# A nanobody against a VapC family toxin

The target was a VapC family toxin from a type II toxin-antitoxin system of Acidobacteriota.

Target sequence: MIGLDSNTLLRFILKDDPLHTPRARAVLHALTPQDPGWIGIGTLFEIVWVLTQGKKLPREAISHVLTELLLLDTLIFEQDEVLESALLRFRTTNADLSDCLIAASAKAAGCRITYTFDRIAARDAGMELAP

Starting nanobody, numbered sequentially along the chain: QVQLVESGGGLVQAGGSLRLSCVVSGSSLDNNFMGWYRQAPGKQRELVAAIIGDSTIFYVDSVKGRFTISKDNAKKTVYLQMNSLKPEDTADYFCNLINLAESSGGVWGQGTQVTVSS

This is the structural model for those sequences.
Amino acid sequence: MIGLDSNTLLRFILKDDPLHTPRARAVLHALTPQDPGWIGIGTLFEIVWVLTQGKKLPREAISHVLTELLLLDTLIFEQDEVLESALLRFRTTNADLSDCLIAASAKAAGCRITYTFDRIAARDAGMELAP
Amino acid sequence: QVQLVESGGGLVQAGGSLRLSCVVSGSSLDNNFMGWYRQAPGKQRELVAAIIGDSTIFYVDSVKGRFTISKDNAKKTVYLQMNSLKPEDTADYFCNLINLAESSGGVWGQGTQVTVSS
Repeated sequence: MIGLDSNTLLRFILKDDPLHTPRARAVLHALTPQDPGWIGIGTLFEIVWVLTQGKKLPREAISHVLTELLLLDTLIFEQDEVLESALLRFRTTNADLSDCLIAASAKAAGCRITYTFDRIAARDAGMELAP
Repeated sequence: QVQLVESGGGLVQAGGSLRLSCVVSGSSLDNNFMGWYRQAPGKQRELVAAIIGDSTIFYVDSVKGRFTISKDNAKKTVYLQMNSLKPEDTADYFCNLINLAESSGGVWGQGTQVTVSS
């Protein structure tokens, strides 16, 4: 099992670097279900930040590429149910994906409430307005 | 500096076809997100189809099998081939380019109107 950082995954997803994209492609193409790539939750948050805030891709494109990654049997996410839950909420509401991930991750850790000052996050992302 | 100019819109009968073109000046198509969006009167702009990087293609479900996005890097042009058009495809169509090599916002064209009559 091989750890994958955000840079490697982003070069593969975005194909935006003539030098590093071929190397990232080679790394991912060498993975198998018996020797998969590992994606930690911190790496996932960084990818989401780059796609939403850095590159400002549309919601549908972000949902598509992350869903395609989640379906690969050569990749293992640290908490795949957190990503699945966050993507479902992201597709069906107006919530930001990072807020959906924060709330889903907190719920998986046993938190009863995730507080926010953001009304959309409270309405749509599974958070609650702070008192 | 970067400009996008859409063309190819018009009036067409249901079941007909149109090809939209988006000519890009001031940038290459390499290493970019290139998308077609549409906006019907009184509705929000919605993504229709996109090319991410050099080969990842996305379509919304309502147009899968009917619309095809493509690009010609030499002509700096992105195309949307629209077949089997329906009245609900009536909208202003916009192309969008996001430079993935830079951390900058996207650029929009002025749009081209597509009207599908029954």

All structures and effects described here are a model's predictions, plausible but untested by experiment.

## CDR3 position 100 and the CDR2 loop

Isoleucine in place of Thr56 in CDR2, with glutamine in place of Leu100 in CDR3, was expected to reduce affinity sharply. Leu100 had packed against the target's Asp16 and Lys55, its backbone hydrogen-bonded to the latter, while Thr56 only grazed the target. The variant had no reliable binding pose, so neither edit could be singled out.

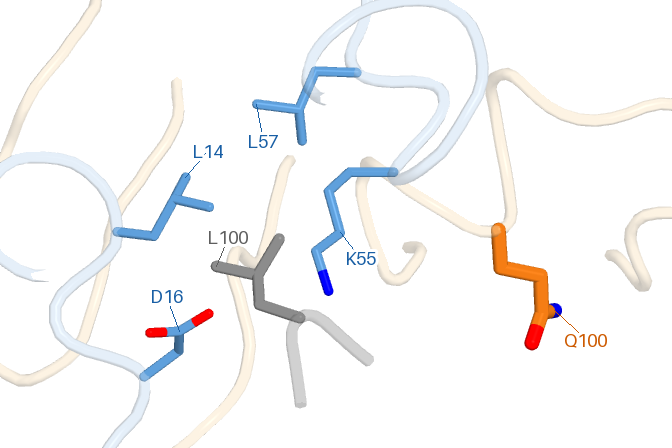
Glutamine in place of Leu100, overlaid on the parent's pose near target Leu14, Asp16, Lys55 and Leu57, with the old side chain gray, the new one orange and the target blue. Here and below, any dashes link polar atoms that lie close in one sampled model; only those that persist from model to model count as bonds in the text.

Aspartate in place of Ser55 in CDR2, with phenylalanine in place of Leu100, gave a large predicted loss. Ser55 had brushed the target's Lys15, which might attract an acid, but the variant could not be placed with confidence. The rigid phenyl ring may have fitted poorly where leucine had sat.

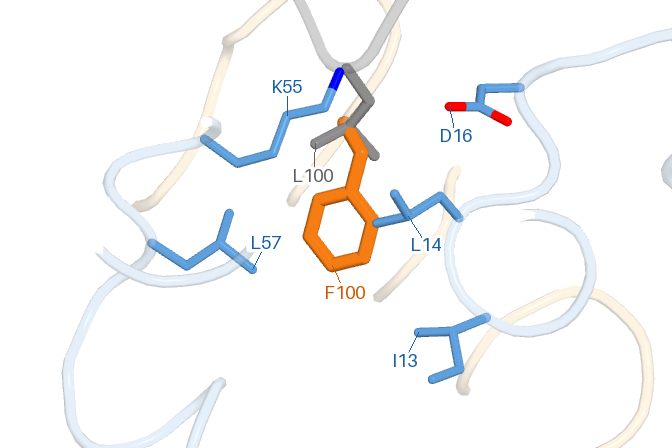
Phenylalanine in place of Leu100, with target Leu14, Asp16, Lys55 and Leu57.

Isoleucine in place of Thr56, now with glycine in place of Ser104 in CDR3, was expected to enhance affinity. Ile56 packed against the target's Val65, a nonpolar partner suited to a side chain with no hydroxyl. Gly104 formed a backbone hydrogen bond to target Gly54, where serine had made no steady contact. The binder's Ile52 also reached target Ala61, and its Ile57 backbone bonded to target His64, although Leu100 stopped packing on target Lys55. Both edits entered the parent sequence, the design on which further variants were built. With isoleucine tolerated here, glutamine looked the likelier cause of the first variant's loss.

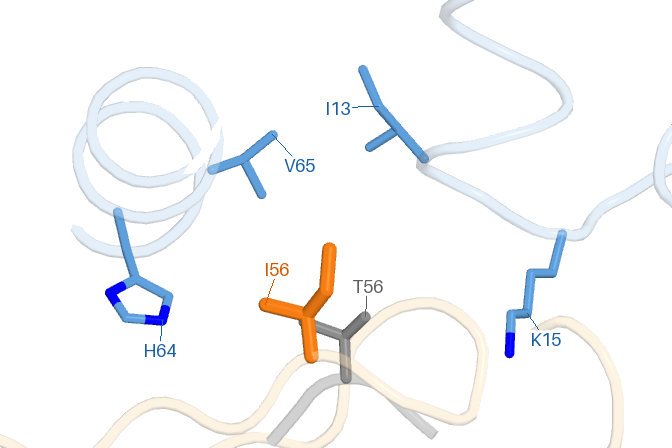
Isoleucine in place of Thr56, with target Ile13, Lys15, His64 and Val65.

Glutamate in place of Asp54 in CDR2 and isoleucine in place of Leu100 brought a steep predicted loss. Asp54 had scarcely met the target's Lys15, whereas Leu100 now lay against target Leu14 and kept its backbone bond. Both edits were chemically conservative, yet no dependable pose emerged.

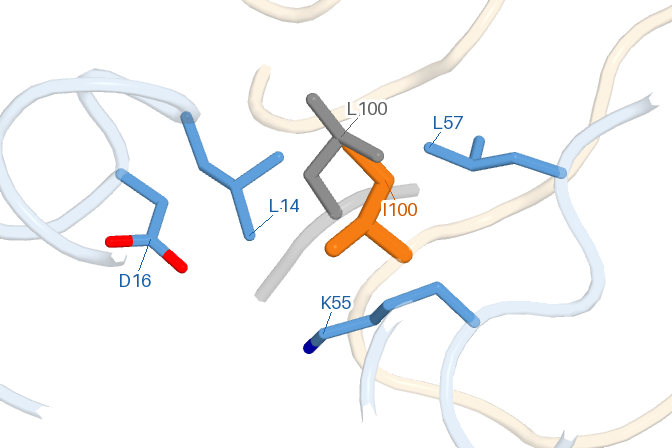
Isoleucine in place of Leu100, with target Leu14, Asp16, Lys55 and Leu57.

## The base of CDR3 and the neighbouring loops

Threonine in place of Gly106 in CDR3 produced a predicted gain and joined the parent sequence. Neither residue touched the target steadily. Elsewhere, Ile56 gained packing on target Ile13 and Leu100 regained it on target Lys55, while Gly104 lost its hydrogen bond. Threonine restricts a backbone more than glycine does, so it may have helped indirectly by steadying the loop.

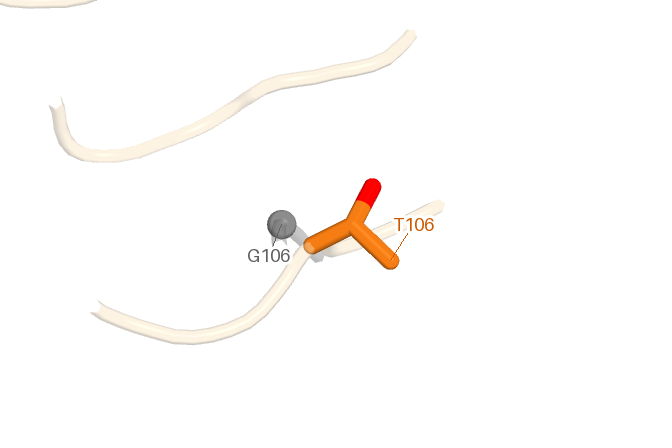
Threonine in place of Gly106, with no target residue near enough to draw.

Leucine in place of both Gly53 and Ile56 in CDR2 was expected to reduce affinity greatly. Leu53 packed against the target's Ile13 and Leu14 and made a backbone bond to its Lys15, all of which glycine had only skimmed. Leu56 kept target Val65 but traded Ile13 for Glu68. Despite other new contacts, the binder's Asn31, Leu47 and Ile98 lost their packing on target Asp16, Pro58 and Leu57, respectively. Added contact in one loop apparently came at the expense of the wider fit.

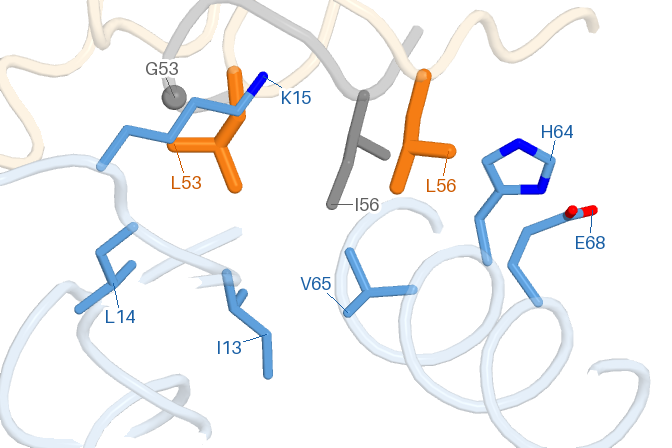
Leucine in place of Gly53 and Ile56, with target Ile13, Leu14, Lys15, Val65 and Glu68.

A large predicted loss followed glutamate in place of Leu100 and glutamine in place of Ser103, both in CDR3. Ser103 had been marginal, but Leu100 had packed on the target's Leu14 and Lys55. No trustworthy pose remained. Even beside a lysine, a charged side chain may have been a poor substitute for nonpolar packing.

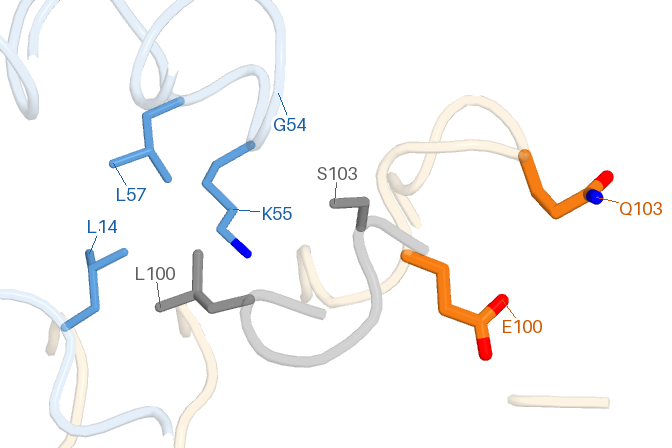
Glutamate in place of Leu100 and glutamine in place of Ser103, overlaid on the parent's pose near target Leu14, Gly54, Lys55 and Leu57.

Glycine in place of Asn31 in CDR1, with tyrosine in place of Phe58 in CDR2, yielded a predicted gain. Gly31 largely gave up asparagine's packing on target Asp16. Tyr58 kept the ring against the target's Glu60 and His64, polar surroundings that could suit its hydroxyl, and the binder's Ser55 gained a hydrogen bond to target Lys15. The benefit could not be assigned to either edit alone, and both passed into the parent sequence.

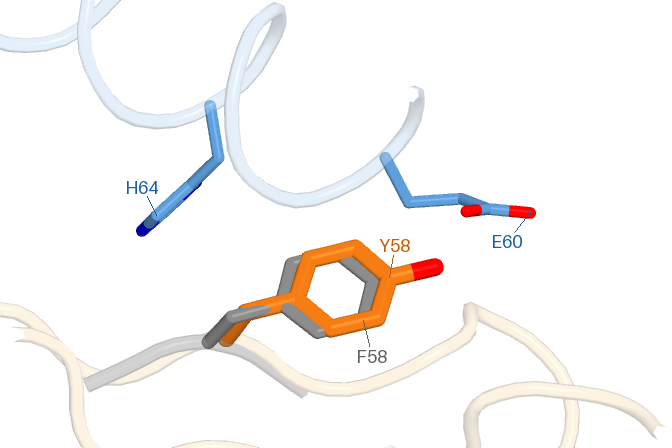
Tyrosine in place of Phe58, with target Glu60 and His64.

## Side chains facing the target's helices and loops

Isoleucine in place of Leu100, this time alone, was expected to reduce affinity. It preserved the packing on target Leu14 and the backbone bond to target Lys55, and added packing on that lysine and on target Leu57. The contacts did not explain the loss, though branching closer to the backbone may have suited the loop less well.

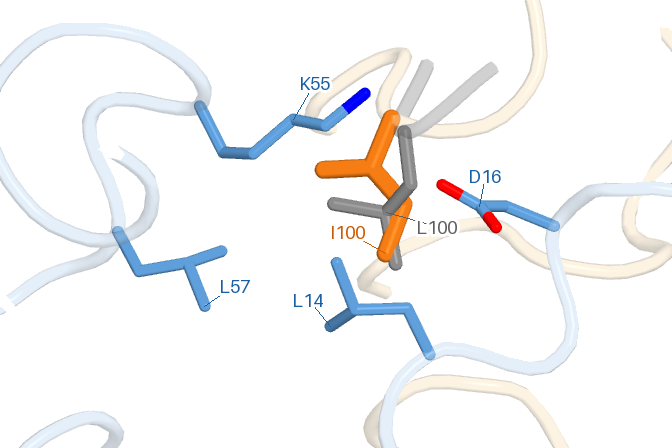
Isoleucine in place of Leu100, with target Leu14, Asp16, Lys55 and Leu57.

Alanine in place of Gly53 caused a large predicted loss. Glycine had lightly touched the target's Ile13 and Leu14, but the binder now adopted a different pose, with Ala53 against target Phe12. Taken with the earlier leucine, this suggested that the position needed glycine's small size or backbone freedom.

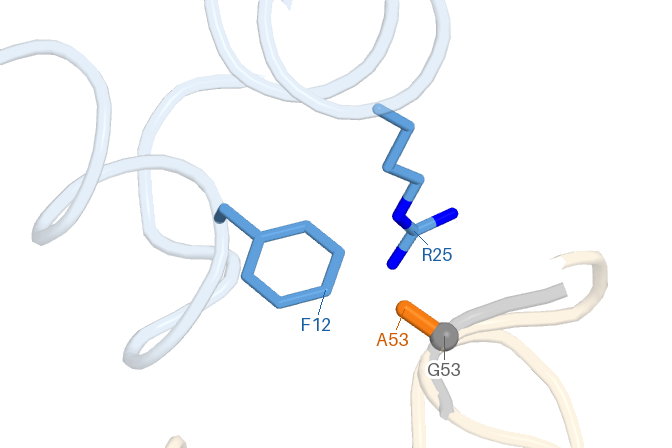
Alanine in place of Gly53, with the old binder overlaid on the new pose near target Phe12 and Arg25.

Serine in place of Leu100, with arginine in place of its CDR3 neighbour Ala101, was expected to reduce affinity substantially. Ser100 made no steady contact, giving up both leucine's packing and its backbone bond. Arg101 reached further than alanine and formed a salt bridge with target Asp16, but came close to the like charge of target Arg11. The salt bridge seemed insufficient to offset these costs.

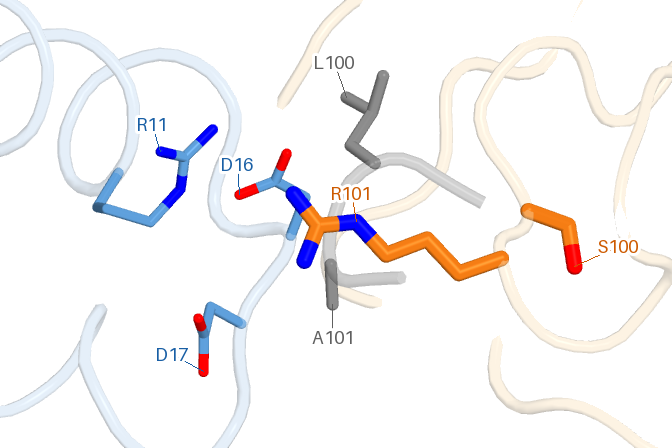
Serine in place of Leu100 and arginine in place of Ala101, with the old binder overlaid on the new pose near target Arg11, Asp16 and Asp17.

With leucine in place of Ile52 in CDR2, the predicted loss was large. Isoleucine had rested on the target's helical Ala61 and Val65, whereas leucine met target Leu72 in a shifted pose. The binder's Ile56 lost target Val65, and its Tyr58 lost target His64. The two isomers are equally large, so shape probably mattered.

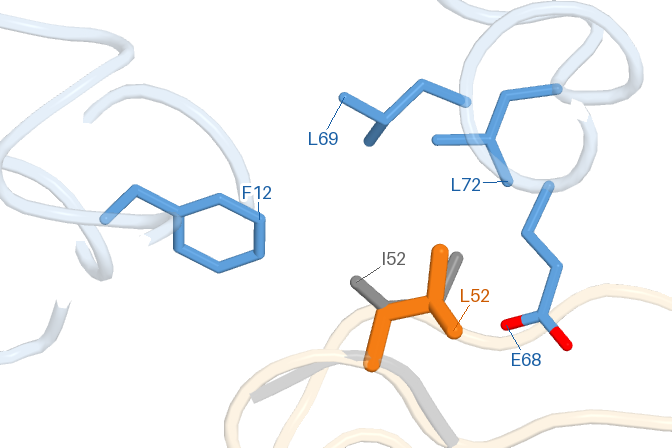
Leucine in place of Ile52, with the old binder overlaid on the new pose near target Phe12, Glu68, Leu69 and Leu72.

Tyrosine in place of Ile98 in CDR3 was expected to reduce affinity severely. Isoleucine had made a compact nonpolar contact with the target's Leu57, and the variant lacked a credible pose. The long aromatic side chain may have been too bulky for that spot.

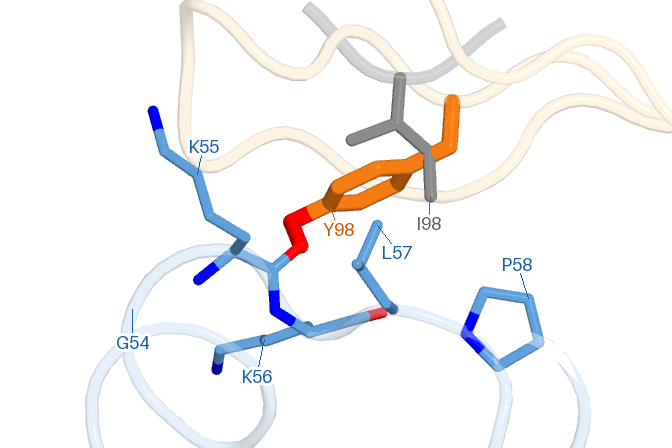
Tyrosine in place of Ile98, with target Lys55, Lys56, Leu57 and Pro58.

Valine in place of Ile57 in CDR2 and proline in place of Leu100 led to a large predicted loss. Val57 retained the backbone bond to target His64. Pro100 packed on target Lys55 but lost the backbone bond to it and the contact with target Leu14, and the binder's Ser55 lost its bond to target Lys15. Proline, which constrains the backbone and lacks an amide hydrogen, was the likelier cause.

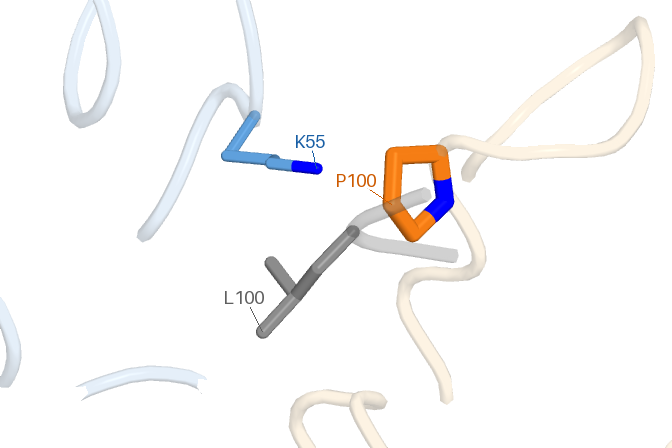
Proline in place of Leu100, with the old binder overlaid on the new pose near target Lys55.

Isoleucine in place of Gly31, with phenylalanine in place of Ile56, was expected to reduce affinity greatly. Gly31 had skirted the target's Leu14, Lys15 and Asp16, and Ile56 had packed on its Val65. No convincing pose was found, and either enlargement could have crowded the interface.

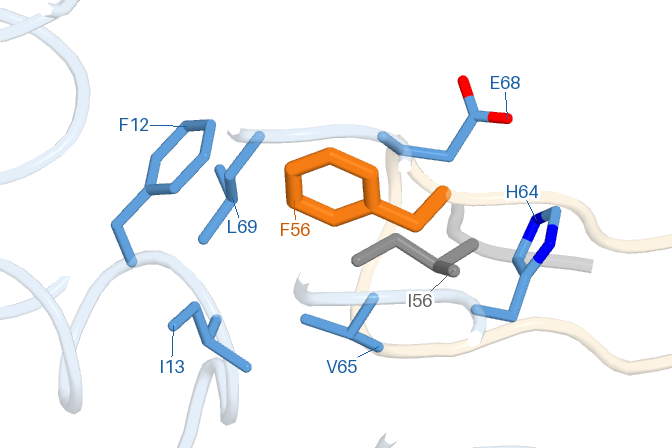
Phenylalanine in place of Ile56, with target Ile13, His64, Val65 and Glu68.

Proline in place of both Ile52 and Ala101 resulted in a heavy predicted loss. Ile52 had packed on the target's Ala61 and Val65, while Ala101 had hardly touched the target. The pose became uncertain, perhaps because the prolines distorted CDR2, CDR3 or both.

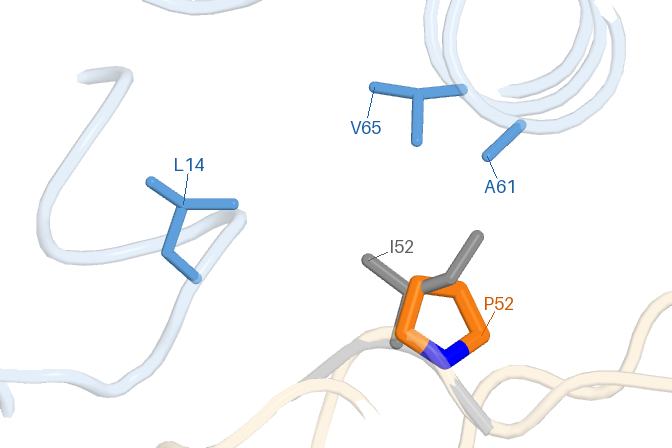
Proline in place of Ile52, overlaid on the parent's pose near target Leu14, Ala61 and Val65.

## The interface as a whole

The best design carried Gly31, Ile56, Tyr58, Gly104 and Thr106. It had a confidently modelled interface and a large predicted gain over the starting nanobody.

Final sequence: QVQLVESGGGLVQAGGSLRLSCVVSGSSLDGNFMGWYRQAPGKQRELVAAIIGDSIIYYVDSVKGRFTISKDNAKKTVYLQMNSLKPEDTADYFCNLINLAESGGTVWGQGTQVTVSS

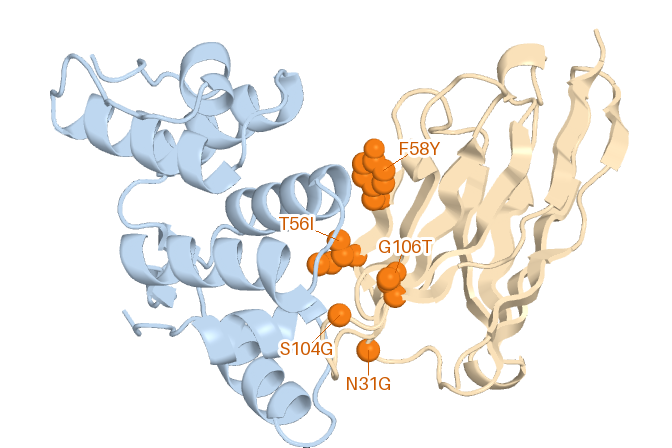
The final complex, with the target pale blue, the binder pale orange and side chains that differ from the start as orange spheres.

The predictions favored closely fitted nonpolar side chains on the binder: isoleucine at 52 and 56 against the target's Ala61 and Val65, isoleucine at 98 against its Leu57, and leucine at 100 against its Leu14. The binder's Phe33 and framework Leu47, neither of them varied, covered target Leu57, Pro58 and Glu60, while an aromatic ring at 58 lay against target Glu60 and His64. Hydrogen bonds joined the binder's Ser55 to target Lys15, and its backbone at 57 and 100 to target His64 and Lys55, respectively.

The predictions also favored glycine at binder position 53 and threonine at 106. They argued against a bulky ring at 98, replacing Ile52 even with its isomer, and every substitute tried for Leu100, although only isoleucine was tested there alone. Extra contacts were no guarantee of a predicted gain, especially when they displaced existing ones.